The binder covered a patch of the Bacillota 16S rRNA methyltransferase RsmD made of one helix, a neighbouring strand and the adjoining loops. Hydrophobic side chains lay in the middle of this surface, with arginines and asparagines around them. All structures and binding outcomes here came from computation, and none was measured.

Target sequence: MRITAGQFRSRVVDAPRGEDTRPTSSIVREAMFNILATKLSGARVLDLFCGSGILTFEAISRGAKEAVMVDASREAVQVAKRNAASLKITDCCRIYQNDYLRALDVLKRNGKRFDIGFFDPPYKAGYYQKALDAAFDGVFEEDAICICEYSTQDGFPFTGSIWEVADDRKYGSRSIAIVRRKQ

Starting binder: MTKDEKLLKDFIKVVEKVSKSKDPKKAFKKAIDKLMDLMLQITDDKILKIALDIFDIFKKEVKKALKK

A model of the two together, with the target as the first chain:
Amino acid sequence: MRITAGQFRSRVVDAPRGEDTRPTSSIVREAMFNILATKLSGARVLDLFCGSGILTFEAISRGAKEAVMVDASREAVQVAKRNAASLKITDCCRIYQNDYLRALDVLKRNGKRFDIGFFDPPYKAGYYQKALDAAFDGVFEEDAICICEYSTQDGFPFTGSIWEVADDRKYGSRSIAIVRRKQ
Amino acid sequence: MTKDEKLLKDFIKVVEKVSKSKDPKKAFKKAIDKLMDLMLQITDDKILKIALDIFDIFKKEVKKALKK
Repeated sequence: MRITAGQFRSRVVDAPRGEDTRPTSSIVREAMFNILATKLSGARVLDLFCGSGILTFEAISRGAKEAVMVDASREAVQVAKRNAASLKITDCCRIYQNDYLRALDVLKRNGKRFDIGFFDPPYKAGYYQKALDAAFDGVFEEDAICICEYSTQDGFPFTGSIWEVADDRKYGSRSIAIVRRKQ
Repeated sequence: MTKDEKLLKDFIKVVEKVSKSKDPKKAFKKAIDKLMDLMLQITDDKILKIALDIFDIFKKEVKKALKK
């Protein structure tokens, strides 16, 4: 995988091994970061299912300030930590092996707030709904945007009492939902 | 001793250090990121609940000190 723009442009990052690991394509990443362009500078990023960390590292390359990255997989966290060390950004990327709901509870209790979220869980409908409900309840800032990648054939039928899908975009077999707090 | 039990012990040590500080407000500001870092590493639900309960009490005690 290659970072496509910013201070780390063309740098290669490793991917975790595993049958369910699927890195975001460079085309989908370009679309995500085009949508986020005006929010990136100085942003605090939350990457709950971080995998290799490619979305977070792209965000930092393009001007994000810092990130909290979580994945339940030991291999994913080890790869993400190696990638952060290779890019020399371990001081702004805090990477944890944990369940996403435990991490969200700790972040909420500590009053941590985030401007940008990346949610790309393994496909299970409950992950998107639970993660978004919890994150918008005390972890995301008022004007935060969360980008959720999903399989186009699966759809994104999720909705919350305090958050909404503001837009979605199809890129072949993968799609992104742009999620924000209801106005 | 498990990894999570060690994390809880380290968490308690940080809380105790802040509680014994001559300037609890300053010590709390310096410790808050470390306390969060330790809790984000705990994966055992029972151990995390203990840490969070301690953290809730700790926050209340710091608020009391700041009112004086």

The 68-residue binder met the target with its second and third helices and the loop between them. Each trial made one substitution in the baseline, meaning the best design up to that point.

Trial 1 changed K to E at position 6, in the first helix, where the lysine had no steady target contact. The charge reversal was predicted to be tolerated. The glutamate made no lasting contact either, and although binder T43 stopped touching target N98, that seemed to cost little. The baseline stayed.

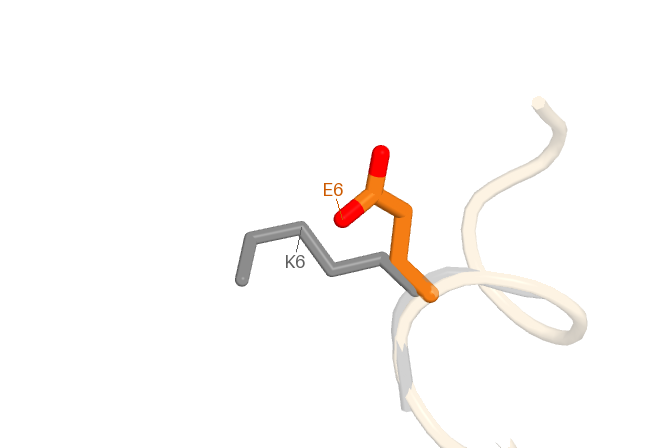
K to E at position 6, with no target residue near enough to draw; close-ups show the old side chain gray, the new one orange and target residues blue. These views use one predicted model apiece and draw its polar contacts as dashes; the description keeps to bonds found in a majority of the models.

Trial 2 put L in place of I at position 32, a second-helix residue that only grazed target N110. This was predicted to be tolerated, without improving the baseline. Leucine also just brushed N110, as neither hydrocarbon side chain can hydrogen bond to an amide.

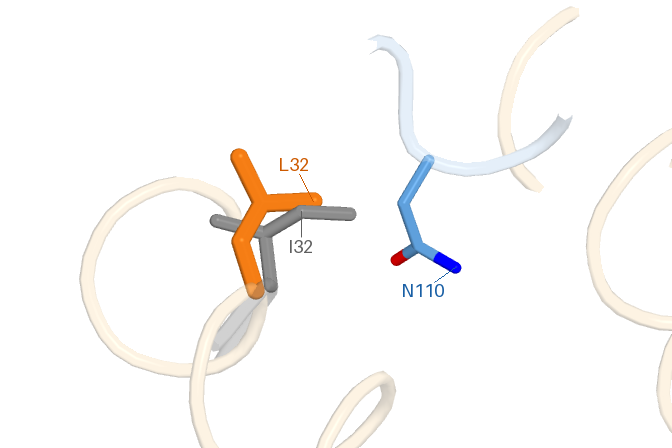
I to L at position 32, with target N110.

In trial 3, F became Y at position 55, where the ring rested against target N110 from the third helix. The prediction was a tolerated substitution. Tyrosine kept the contact and added a hydrogen bond to N110, perhaps worth little where water competes for the same groups. Phenylalanine stayed.

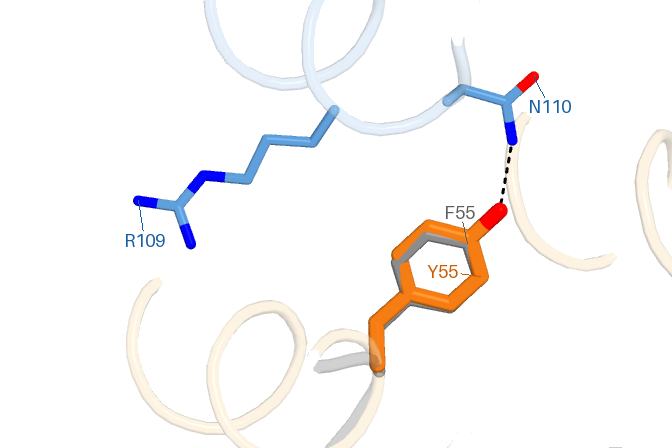
F to Y at position 55, with target R109 and N110.

Trial 4 changed D to V at position 37, in the second helix, where the aspartate hydrogen bonded to target Y96. This was predicted to be severely damaging and was dropped. The binder could no longer be placed reliably. Valine cannot accept a side-chain hydrogen bond and favors helices only weakly, and either could have mattered.

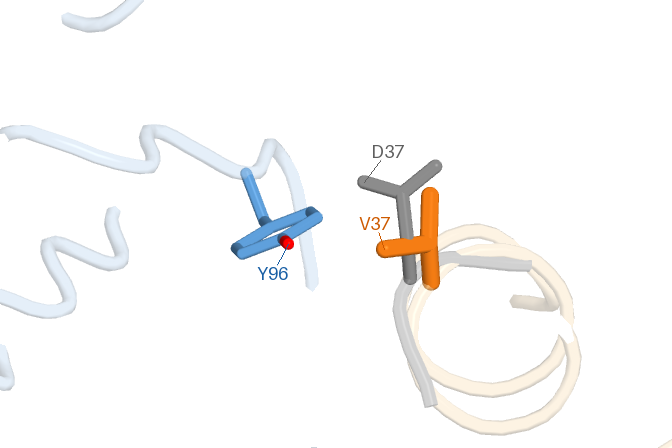
D to V at position 37, with target Y96.

Trial 5 swapped I for E at position 42, a loop residue whose backbone hydrogen bonded to target N98. Predicted to be damaging, it was discarded. The backbone bond survived, so the contacts did not explain the loss. The isoleucine may have been supporting the binder's own loop.

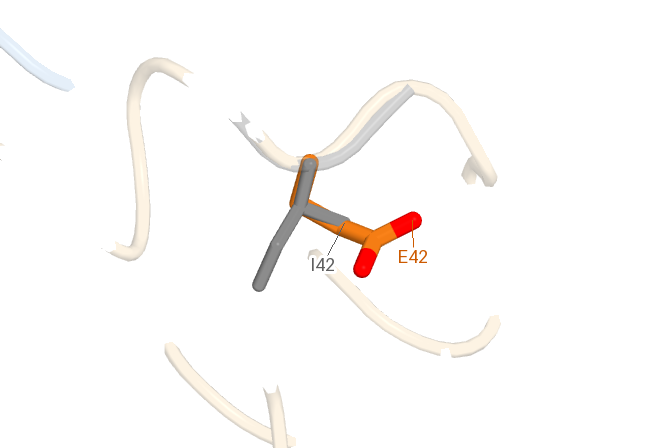
I to E at position 42, with no target residue near enough to draw.

Trial 6 changed L to V at position 40. From the second helix, this leucine nestled among target Y96, A103, V106 and L107, while its backbone hydrogen bonded to N98. The substitution was predicted to be highly damaging, and leucine stayed. No dependable binding arrangement emerged, probably because the shorter, beta-branched valine could not fill that hydrophobic hollow.

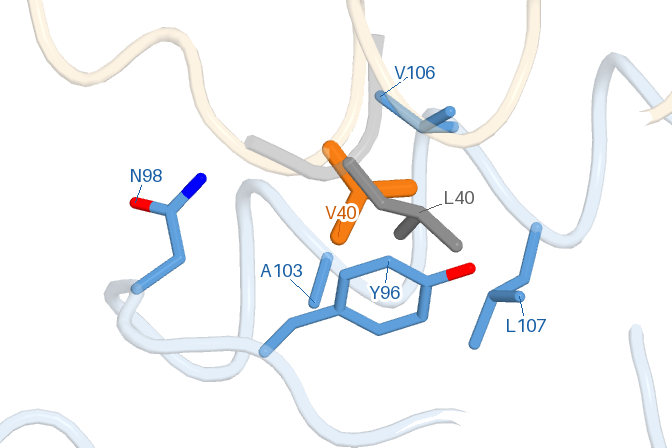
L to V at position 40, with target Y96, N98, A103, V106 and L107.

Trial 7 tried I to K at position 42, the loop residue with a backbone bond to target N98. This was predicted to be damaging and was not kept. The binder's placement became uncertain. Since both charges had fared poorly, the likelier problem was losing the hydrophobic side chain.

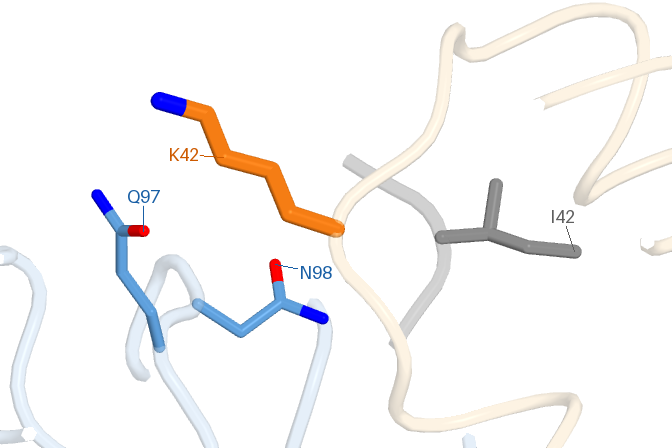
I to K at position 42, with target Q97 and N98.

Next door, trial 8 changed T to E at position 43. The threonine touched target N98 and hydrogen bonded through its backbone to R102. The predicted effect was damaging, so the baseline stood. Glutamate kept the backbone bond but formed no salt bridge with R102. It also lost the N98 contact, though trial 1 suggested that this alone was harmless.

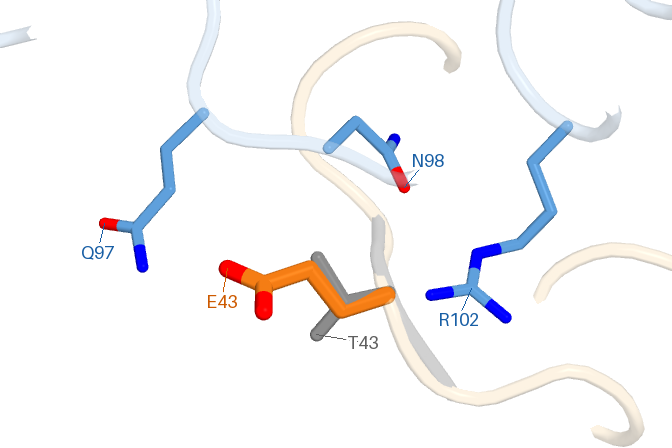
T to E at position 43, with target Q97, N98 and R102.

Trial 9 replaced L with F at position 52, where the leucine leaned on target R109 from the third helix. This was predicted to be advantageous and became the new baseline. The ring reached target D105 and V106 as well as R109, while binder T43 let go of N98. A broad aromatic face suits both valine and the flat end of arginine, so the wider coverage probably explained the gain.

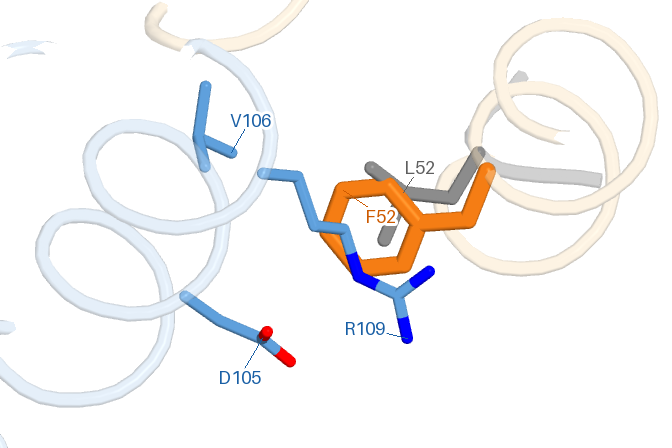
L to F at position 52, with target D105, V106 and R109.

Trial 10 changed M to Q at position 36, a second-helix residue lying against target N110 and K112. It was predicted to be tolerated, and methionine stayed. Glutamine kept those contacts, reached L107 and hydrogen bonded to N110. The cost of burying a polar amide may have offset the new bond.

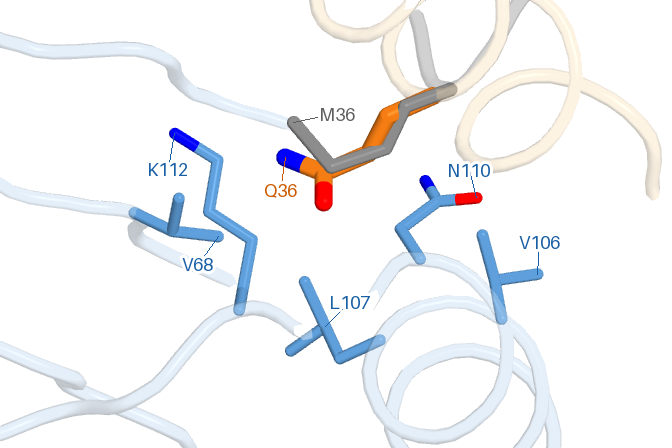
M to Q at position 36, with target V68, V106, L107, N110 and K112.

In trial 11, F became P at position 52, removing the ring that covered target D105, V106 and R109. The substitution was predicted to be very damaging and was set aside. Proline touched only R109. Binder L40 also lost target L107, and the loop's backbone bonds to N98 and R102 disappeared. Proline lacks the backbone NH a helix needs, so a distorted third helix plausibly disturbed the wider interface.

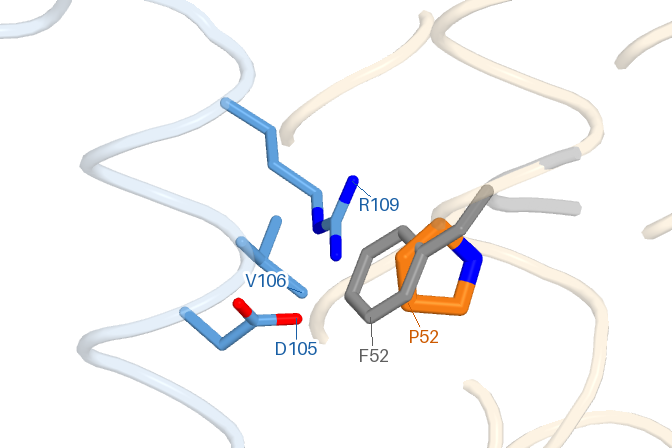
F to P at position 52, with target D105, V106 and R109.

Trial 12 changed I to N at position 32, where isoleucine had only a glancing contact with target N110. Predicted to be advantageous, this joined F52 in the baseline. The asparagine formed hydrogen bonds with N110 involving both side chains and backbone, and binder D33 gained a salt bridge to target K112. An amide can donate and accept hydrogen bonds, so it apparently matched this polar edge better than isoleucine or leucine.

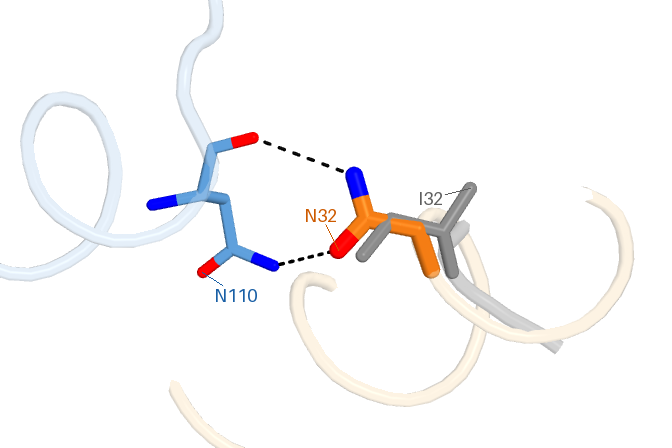
I to N at position 32, with target N110.

Trial 13 swapped K for S at position 67, near the end of the third helix and without a stable target contact. This was predicted to be tolerated but was not adopted. Serine likewise stayed clear of the target, which probably explained the lack of effect.

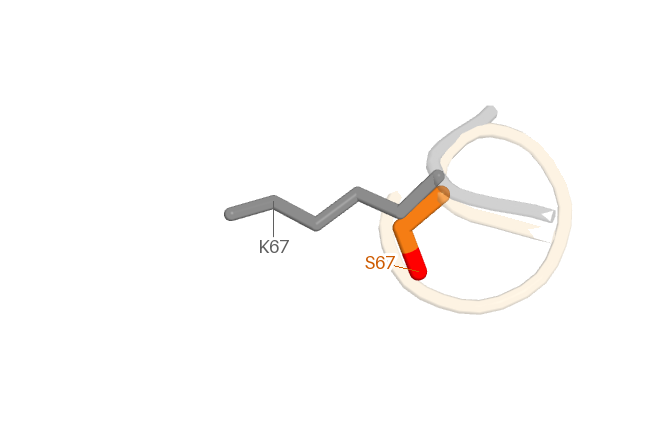
K to S at position 67, with no target residue near enough to draw.

Trial 14 changed F back to L at position 52, where the ring spanned target D105, V106 and R109. The reversal was predicted to be damaging, so phenylalanine remained. Leucine again reached only R109, suggesting that the ring's extra coverage still counted with N32 present.

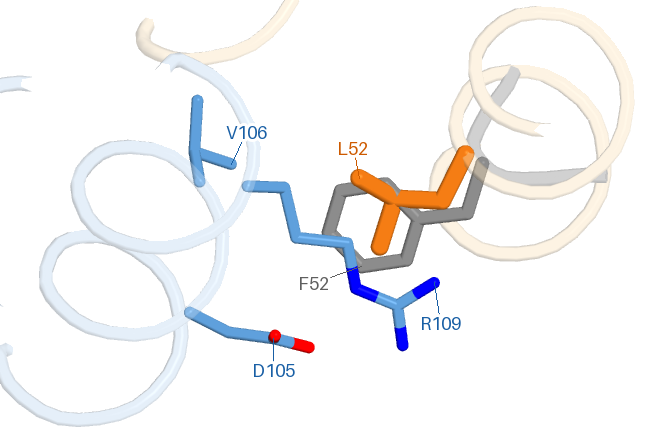
F to L at position 52, with target D105, V106 and R109.

Trial 15 substituted S for I at position 42, whose backbone bonded to target N98. The prediction was strongly damaging, and isoleucine stayed. The binder had no trustworthy position on the target. Together with glutamate and lysine, this small polar residue suggested that the loop needed hydrophobic bulk to hold its shape.

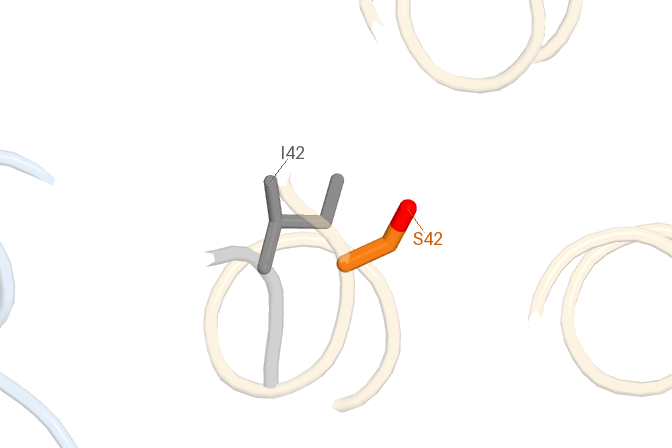
I to S at position 42, with no target residue near enough to draw.

Trial 16 changed D to K at position 53, a third-helix residue with no persistent target contact. This was predicted to be highly advantageous and entered the baseline. Lysine made no steady contact either, so the contacts did not account for the gain. Better helix formation or charge balance within the binder was possible, but untested.

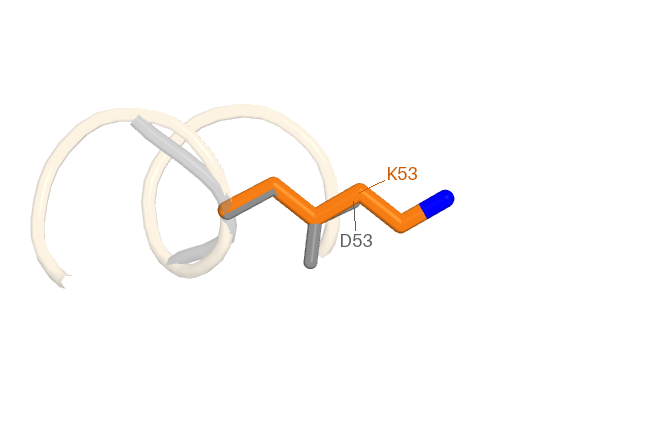
D to K at position 53, with no target residue near enough to draw.

Trial 17 changed F to V at position 55, where the ring by then lay against target R109 and N110. The substitution was predicted to be tolerated, leaving the baseline unchanged. Valine lost these contacts, and binder K59 lost its hydrogen bond to the R109 backbone. As with tyrosine, the result suggested that this position contributed little.

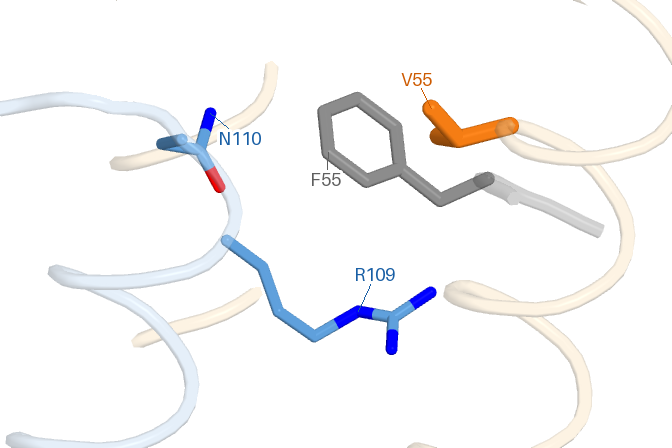
F to V at position 55, with target R109 and N110.

Trial 18 changed T to D at position 43, whose backbone hydrogen bonded to target R102. It was predicted to be damaging and was not retained. That bond persisted, but binder L40 lost target L107, Q41 lost Y96, and I42 lost its backbone bond to N98. With glutamate also unfavorable, a carboxylate here may have unsettled the loop despite the nearby arginine.

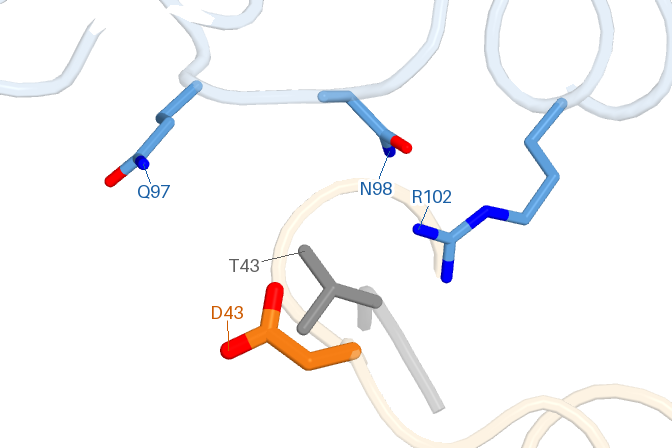
T to D at position 43, with target Q97, N98 and R102.

The best design overall carried L to F at position 52, I to N at position 32 and D to K at position 53. It was predicted to bind far better than the starting binder, with a confidently modelled interface.

Final binder: MTKDEKLLKDFIKVVEKVSKSKDPKKAFKKANDKLMDLMLQITDDKILKIAFKIFDIFKKEVKKALKK

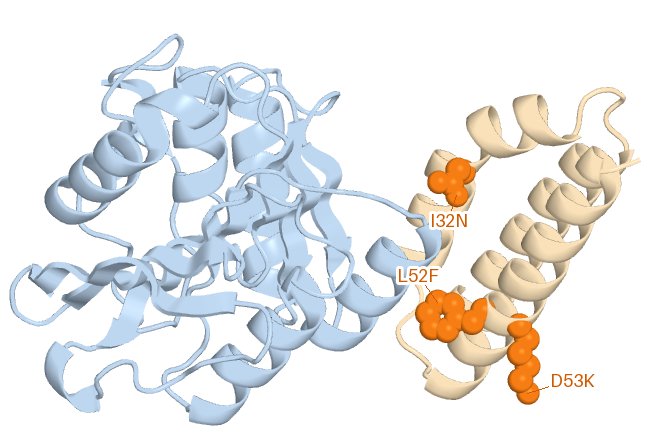
The whole final complex, with the target pale blue, the binder pale orange and side chains that differ from the start as orange spheres.

For this target, the predictions favored a hydrophobic centre with well-matched polar edges. The binder did best with leucine at 40 among target Y96, A103, V106 and L107, and phenylalanine at 52 across D105, V106 and R109. Around these, aspartate at 37 paired with target Y96 and asparagine at 32 with N110. Isoleucine at 42 and threonine at 43 were preferred in the loop whose backbone met target N98 and R102. Binder D33, D45 and D56 formed modelled salt bridges to target R94 and K112, to R102, and to R109, respectively, but were never varied. Lysine was favored at 53 without steady contact, while 6, 36, 55 and 67 accepted the changes tried. The predictions argued against valine at 37 or 40, polar or charged residues at 42, acids at 43, and leucine or especially proline at 52.